The surface covered by this nanobody was made of several strands and their adjoining loops, mixing nonpolar side chains with acidic and basic ones. It belonged to a PRC-barrel domain containing protein from Actinomycetes.

Target sequence: MTQQKSATTLNHGALPYPHGTLVMDTVSERTGRLVGVIEERYKSNGKLHKSQAFMVPPGGGLEWDVPLSRIRLVEATS

Starting nanobody: ELQLVESGGGLVQAGGSLTVSCAASGRTFSTNTLGWSRQAPGKERELVAGIYVFGGTYYADSVKGRFTISRDNAKNTLYLQMNSLKPEDTAMYYCAAADFSGDGRMRLENFDYWGQGTQVTVSG

Folding the sequences together gives this model.
């Protein structure tokens, strides 16, 4: 194994909420609308290395990502 | 391993148009944020345009309204359509890819893969 980077693949993953759901990163408290999930897996054994949730800012802007485990639903408004 | 190869550079008159392309190999790049940077002689490399996995685009102020970034995931190809070219657009143009979007600020240090570049020269 090289010391720089293990060989991996990236693939689209299942969204835990519908596309466009308002979510929050529990660490930064940043909110956004969920637009996708990307999974990174090691080529050598297929093991999931990480799963990243992708959001866009609710008022528009550039997409950003955090670990999927960090997002939660923002409480629904009436 | 993602490999990037640019093409389509050349000499063009000021006011003209040119499309540069970037072909990816080694894997599909439908899961990558992609971008174009350029470096003119004696200047630092600057990010020109970017396109995120899920559709958002970025353009440097110096090229807004003149350049259009696009991707064709089926062909593993990234494009930069450059219109209304100016002598100051003369530079080596580099294709780039990132595995993730990061904090949502499109920056050169976020890109993991780079091509060797294609020269665009705009004569006035």
């Amino acid at each position: 194994m090289t010391q720089q980077k293990s060989a991996t693949t990236l693939n689209h993953g299942a969204l835990p909420y519908p596309h466009g759901t308002l979510v929050m990163d529990t660490v930064s408290e940043r909110t956004g609308r969920l637009v996708g999930v990307i999974e990174e897996r090691y080529k050598s054994n297929g093991k999931l290395h990480k799963s990243q949730a992708f959001m866009v800012p609710p008022g528009g802007g550039l997409e950003w990502d955090v670990p999927l485990s960090r997002i939660r639903l923002v409480e629904a408004t009436s | 391993e993602l490999q990037l190869v640019e093409s389509g550079g050349g000499l063009v008159q000021a006011g003209g148009s040119l499309t540069v392309s970037c072909a990816a190999s080694g894997r599909t790049f439908s899961t990558n944020t992609l971008g174009w940077s350029r470096q003119a002689p004696g200047k630092e490399r600057e990010l020109v345009a970017g396109i995120y996995v899920f559709g958002g685009t970025y353009y440097a102020d110096s090229v807004k309204g003149r350049f259009t970034i696009s991707r064709d995931n089926a062909k593993n190809t990234l494009y930069l359509q450059m219109n209304s070219l100016k002598p100051e657009d003369t530079a080596m143009y580099y294709c780039a890819a990132a595995d993730f979007s990061g904090d949502g600020r499109m920056r050169l240090e976020n890109f993991d893969y780079w091509g060797q570049g294609t020269q665009v020269t705009v004569s006035g």

All structures and binding outcomes described here were computed rather than measured. Residues are numbered sequentially along each chain, without an antibody numbering scheme, and every edit was made in the binder.

## Trial 1: F54H+D99E+S101Y

F54H+D99E+S101Y was predicted to be unfavorable for binding relative to the starting design, which remained the current lead. In CDR2, histidine added a hydrogen bond to target E63 but gave up phenylalanine's packing against target H12 and I38. In CDR3, E99 kept the salt bridge to target K5, while Y101 lost serine's contacts with target F54, E63 and W64. Reduced packing may have been responsible, though no single edit could be blamed.

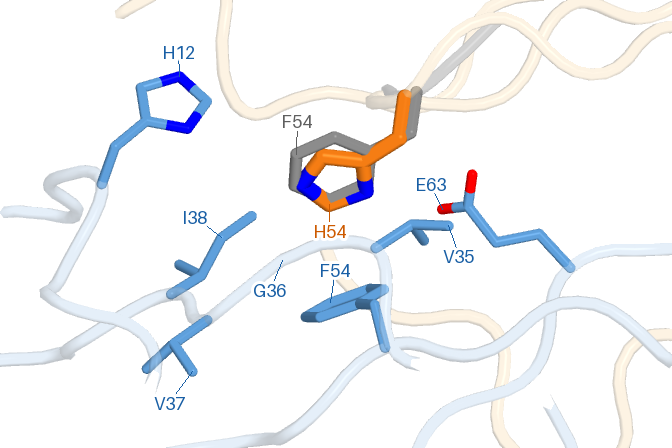
F54H is shown near target H12, I38, F54 and E63, with the old side chain gray, the new one orange and target residues blue. Each close-up shows one of several predicted models, with close polar atoms joined by dashes; the discussion ignores those that don't recur across predictions.

## Trial 2: T31P+N32L

Set against the current lead, T31P+N32L was indistinguishable in predicted binding and was not kept. In CDR1, proline preserved threonine's packing against target L10 and I38 but not N11, and binder S30 gained a hydrogen bond to target H12. Binder residue 32 only grazed target L10 in either form.

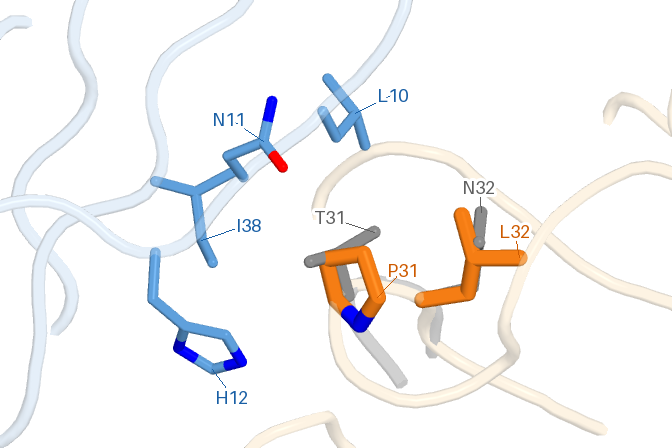
T31P+N32L is shown with target L10, N11, H12 and I38.

## Trial 3: G102R

The G102R variant roughly kept its predicted affinity, and the current lead stood. This CDR3 position hydrogen-bonded to target D65 through its backbone, which arginine could also do, and the added side chain found no partner.

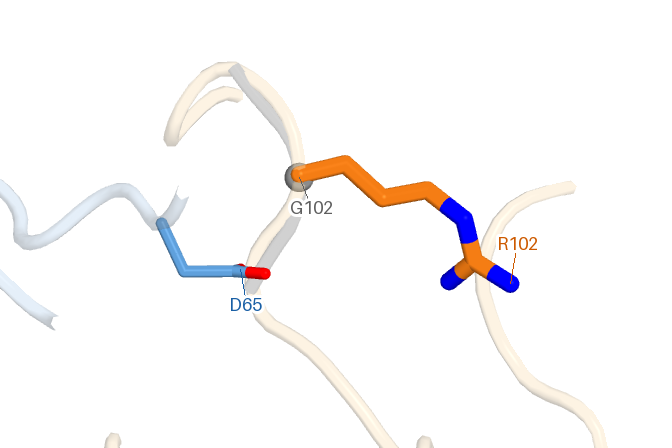
G102R is shown beside target D65.

## Trial 4: Y52R+V53Q+S101K

Y52R+V53Q+S101K brought essentially no computed change from the current lead and was set aside. In CDR2, R52 traded packing against target L62 for a salt bridge to target D65, and Q53 reached target F54. In CDR3, however, K101 lost serine's packing and hydrogen bonds. The gains and losses may have cancelled.

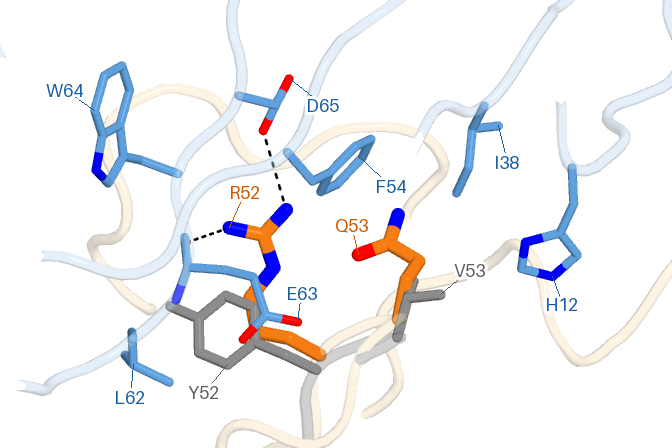
Y52R+V53Q is shown with target I38, F54, L62, E63 and D65.

## Trial 5: V53H+D99L

The V53H+D99L variant was expected to bind less avidly than the current lead and was dropped. Binder V53 had rested against target I38, and binder D99 had formed a salt bridge with target K5 that leucine could not make. The variant could not be placed reliably on the target, so its new contacts were unknown.

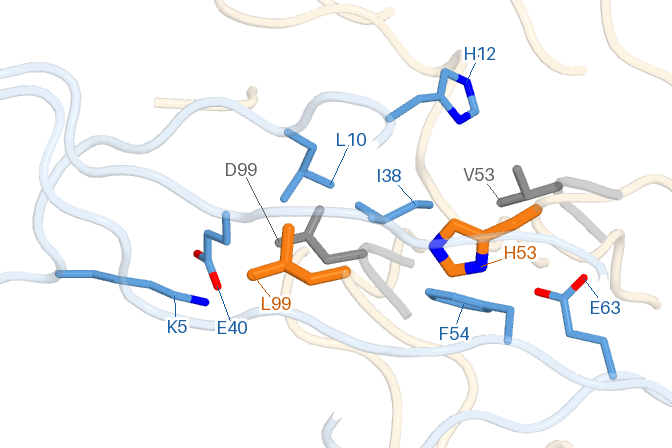
V53H+D99L is shown with target K5, L10, I38 and E63.

## Trial 6: S101E

S101E was predicted to be favorable for binding, and the variant became the current lead. Glutamate retained the packing against target F54 and E63 and the backbone hydrogen bond to target D65, while binder F100 gained contact with target L10. Yet the edit lost a hydrogen bond to target E63 and contact with W64, and put a negative charge beside two acidic residues. The contacts did not readily explain the gain.

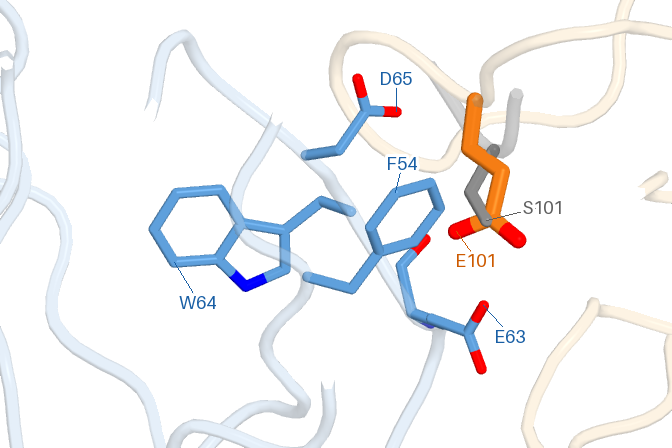
S101E is shown with target F54, E63, W64 and D65.

## Trial 7: N32L+G56S+A98R

Compared with the current lead, N32L+G56S+A98R was superior in modelled binding, and all three edits were carried forward. In CDR2, G56 had scarcely reached target E63, whereas serine hydrogen-bonded to the target G61 backbone, lay against target L62 and E63, and bonded to E63 through its own backbone. Binder R27 and T28 also gained hydrogen bonds to target T8 and L10, respectively. Binder L32 and R98 made no lasting target contact, so G56S offered the most direct explanation, but its effect was not isolated.

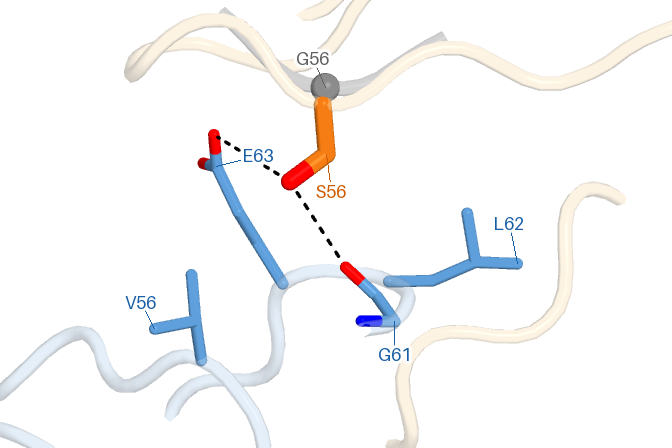
G56S is shown with target G61, L62 and E63.

## Trial 8: D99N

The D99N variant lost predicted affinity and was discarded. Asparagine kept the packing against target L10 and removed a negative charge near target E40, which might have seemed helpful. The direct contacts left the loss unexplained.

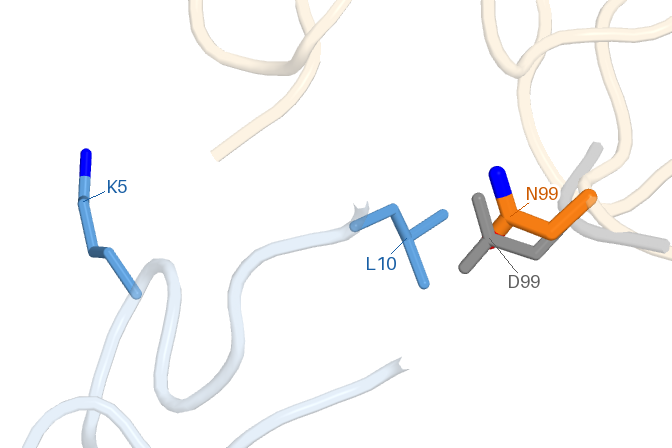
D99N is shown with target K5 and L10.

## Trial 9: T31R+S56G+F100P

T31R+S56G+F100P was a large computed regression from the current lead and was rejected. No dependable bound arrangement emerged. Binder T31 had sat against target L10, N11, H12 and I38, binder S56 had bonded to the target's G61–E63 loop, and binder F100 had covered a broad patch including target Q52 and F54. Disturbing any of these could have contributed.

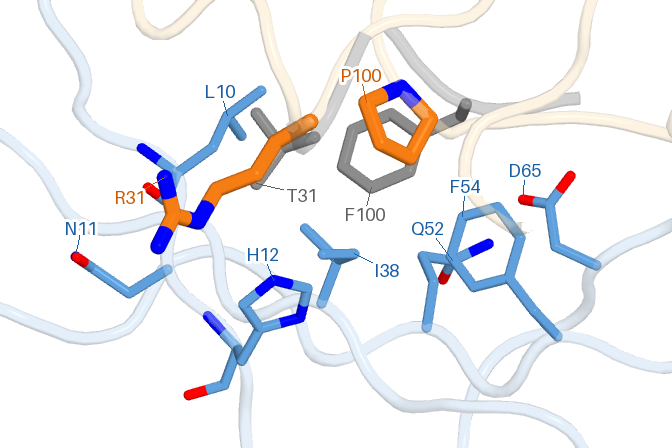
T31R+F100P is shown with target L10, H12, I38, Q52 and F54.

## Trial 10: D112T

The D112T variant was expected to bind far less avidly than the current lead, so aspartate stayed. In that lead, D112 of CDR3 formed a salt bridge with target K5, whereas neutral threonine made no persistent target contact. This single edit suggested that the charge pair mattered considerably.

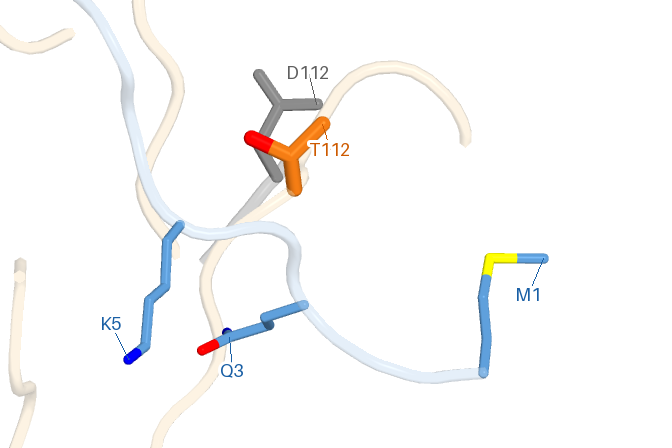
D112T is shown with target M1, Q3 and K5.

## Trial 11: F100L

F100L was predicted to be strongly unfavorable for binding and was not adopted. Leucine still touched target I38, K50, Q52 and F54 but no longer reached L10, E40 or D65. Binder G102 also lost its backbone pairing with target D65. The broad aromatic ring apparently filled this site in a way that a smaller hydrophobic side chain could not.

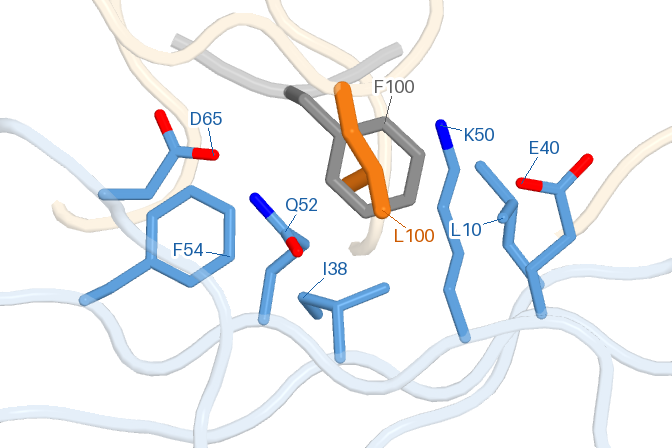
F100L is shown with target L10, I38, E40, K50, Q52, F54 and D65.

## Trial 12: T31F

Set against the current lead, T31F was far inferior in predicted binding and was dropped. Phenylalanine touched the same target residues as threonine, but binder R27, T28 and S30 lost hydrogen bonds to target T8, L10 and H12, respectively. The bulky ring probably shifted CDR1 away from that strand.

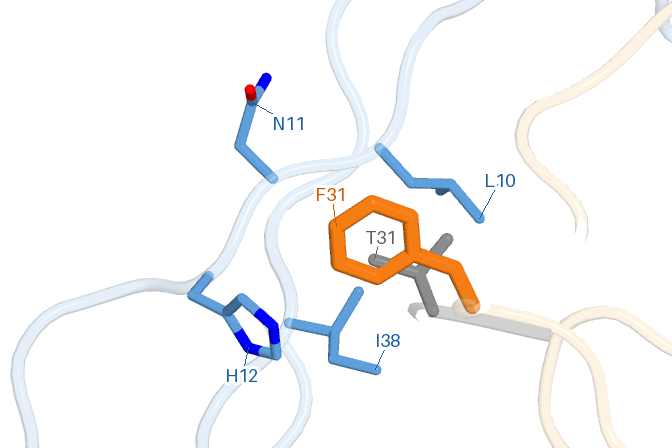
T31F is shown with target L10, N11, H12 and I38.

## Trial 13: V53N+G104N+D112Y

The V53N+G104N+D112Y variant lost much of its predicted affinity, leaving the current lead in place. Binder N53 added contact with target F54, and position 104 in CDR3 remained peripheral. Binder Y112 lay against target K5 but could not replace the salt bridge. That loss echoed D112T, although the other edits may have contributed.

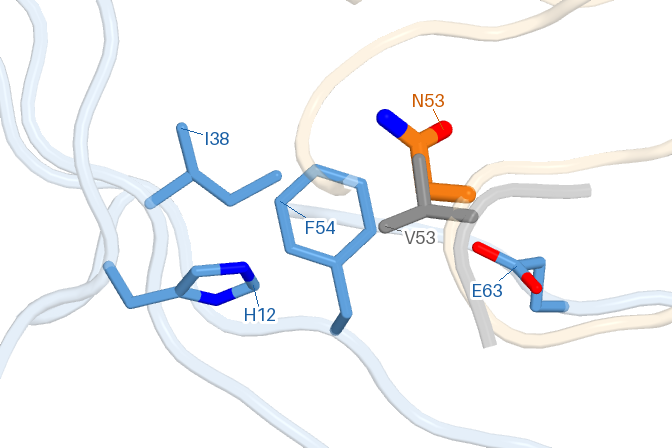
V53N is shown with target H12, I38, F54 and E63.

## Trial 14: T31L+V53K

T31L+V53K was a computed improvement on the current lead, and both edits were carried forward. Leucine kept threonine's packing partners and, unlike phenylalanine, spared the hydrogen bonds of binder R27 and T28, though those from S30 to target H12 were lost. Lysine's long side chain reached target F54 as well as I38, and binder R27 gained a salt bridge to target E40. Neither edit could be credited alone.

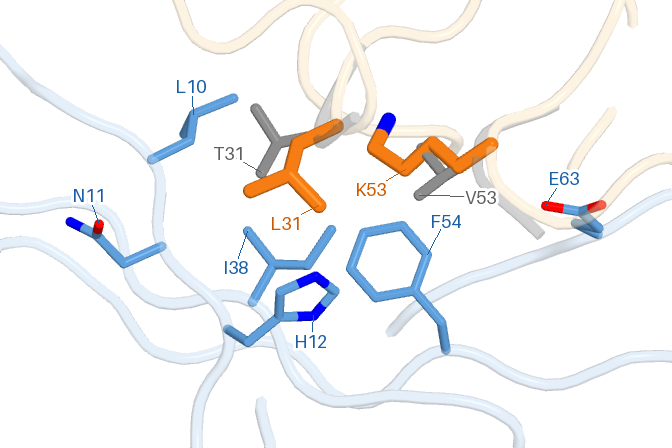
T31L+V53K is shown with target L10, H12, I38, F54 and E63.

## Trial 15: E101S

The E101S variant was expected to bind far less avidly than the current lead, so glutamate was retained. Serine recovered its hydrogen bond to target E63 but lost contact with target F54, and binder G55 and S56 lost backbone hydrogen bonds to target E63. The result agreed with trial 6 and suggested that glutamate might act indirectly, through the seating of the loops.

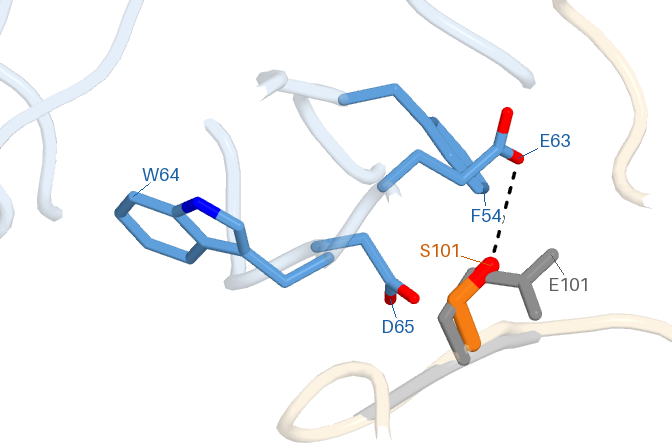
E101S is shown with target F54, E63, W64 and D65.

## Trial 16: R27V+L31Y

R27V+L31Y was predicted to be strongly unfavorable for binding and was rejected. Valine touched target K5 but forfeited arginine's hydrogen bonds to target T8 and its salt bridge to target E40. Tyrosine lost contact with target I38, and binder T28 lost its bond to the target L10 backbone, as with T31F. Either edit could have loosened CDR1.

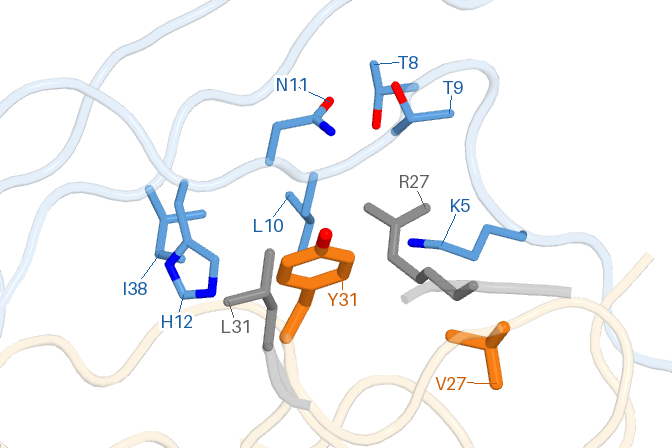
R27V+L31Y is shown with target K5, T8, L10, H12 and I38.

## The resulting design

The best design came from trial 14 and carried T31L+N32L+V53K+G56S+A98R+S101E. It was predicted to bind far better than the starting nanobody, with a confidently modelled interface.

Final sequence: ELQLVESGGGLVQAGGSLTVSCAASGRTFSLLTLGWSRQAPGKERELVAGIYKFGSTYYADSVKGRFTISRDNAKNTLYLQMNSLKPEDTAMYYCAARDFEGDGRMRLENFDYWGQGTQVTVSG

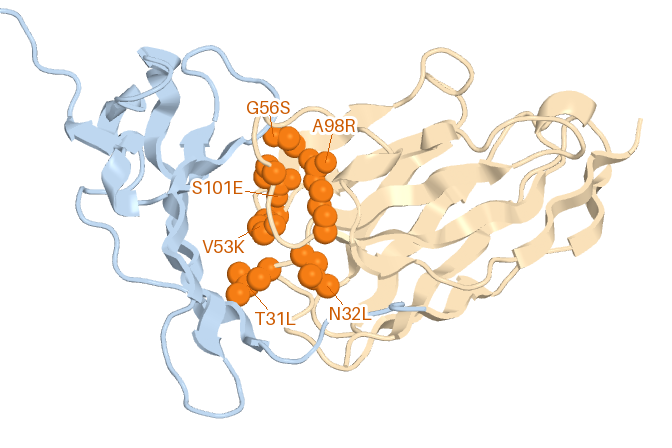
The final complex is shown with the target pale blue, the binder pale orange and the side chains that differ from the start as orange spheres.

The predictions favored a binder that engaged this target with all three CDRs. Single edits gave the clearest evidence in CDR3: an aromatic F100 spread across the target strands, an acidic D112 paired with target K5, aspartate over asparagine at 99, and glutamate over serine at 101. Position 102 worked through its backbone and tolerated arginine.

Combined edits gave more tentative support to an arginine at binder position 27 for target T8 and E40, an aliphatic leucine at 31, a long lysine at 53, and a small hydrogen-bonding serine at 56, where CDR2 gathered around target E63. The predictions argued against aromatic bulk at 31, a smaller side chain at 100, and removing the CDR3 acids at 99, 101 or 112, even where a nearby like charge made removal look attractive.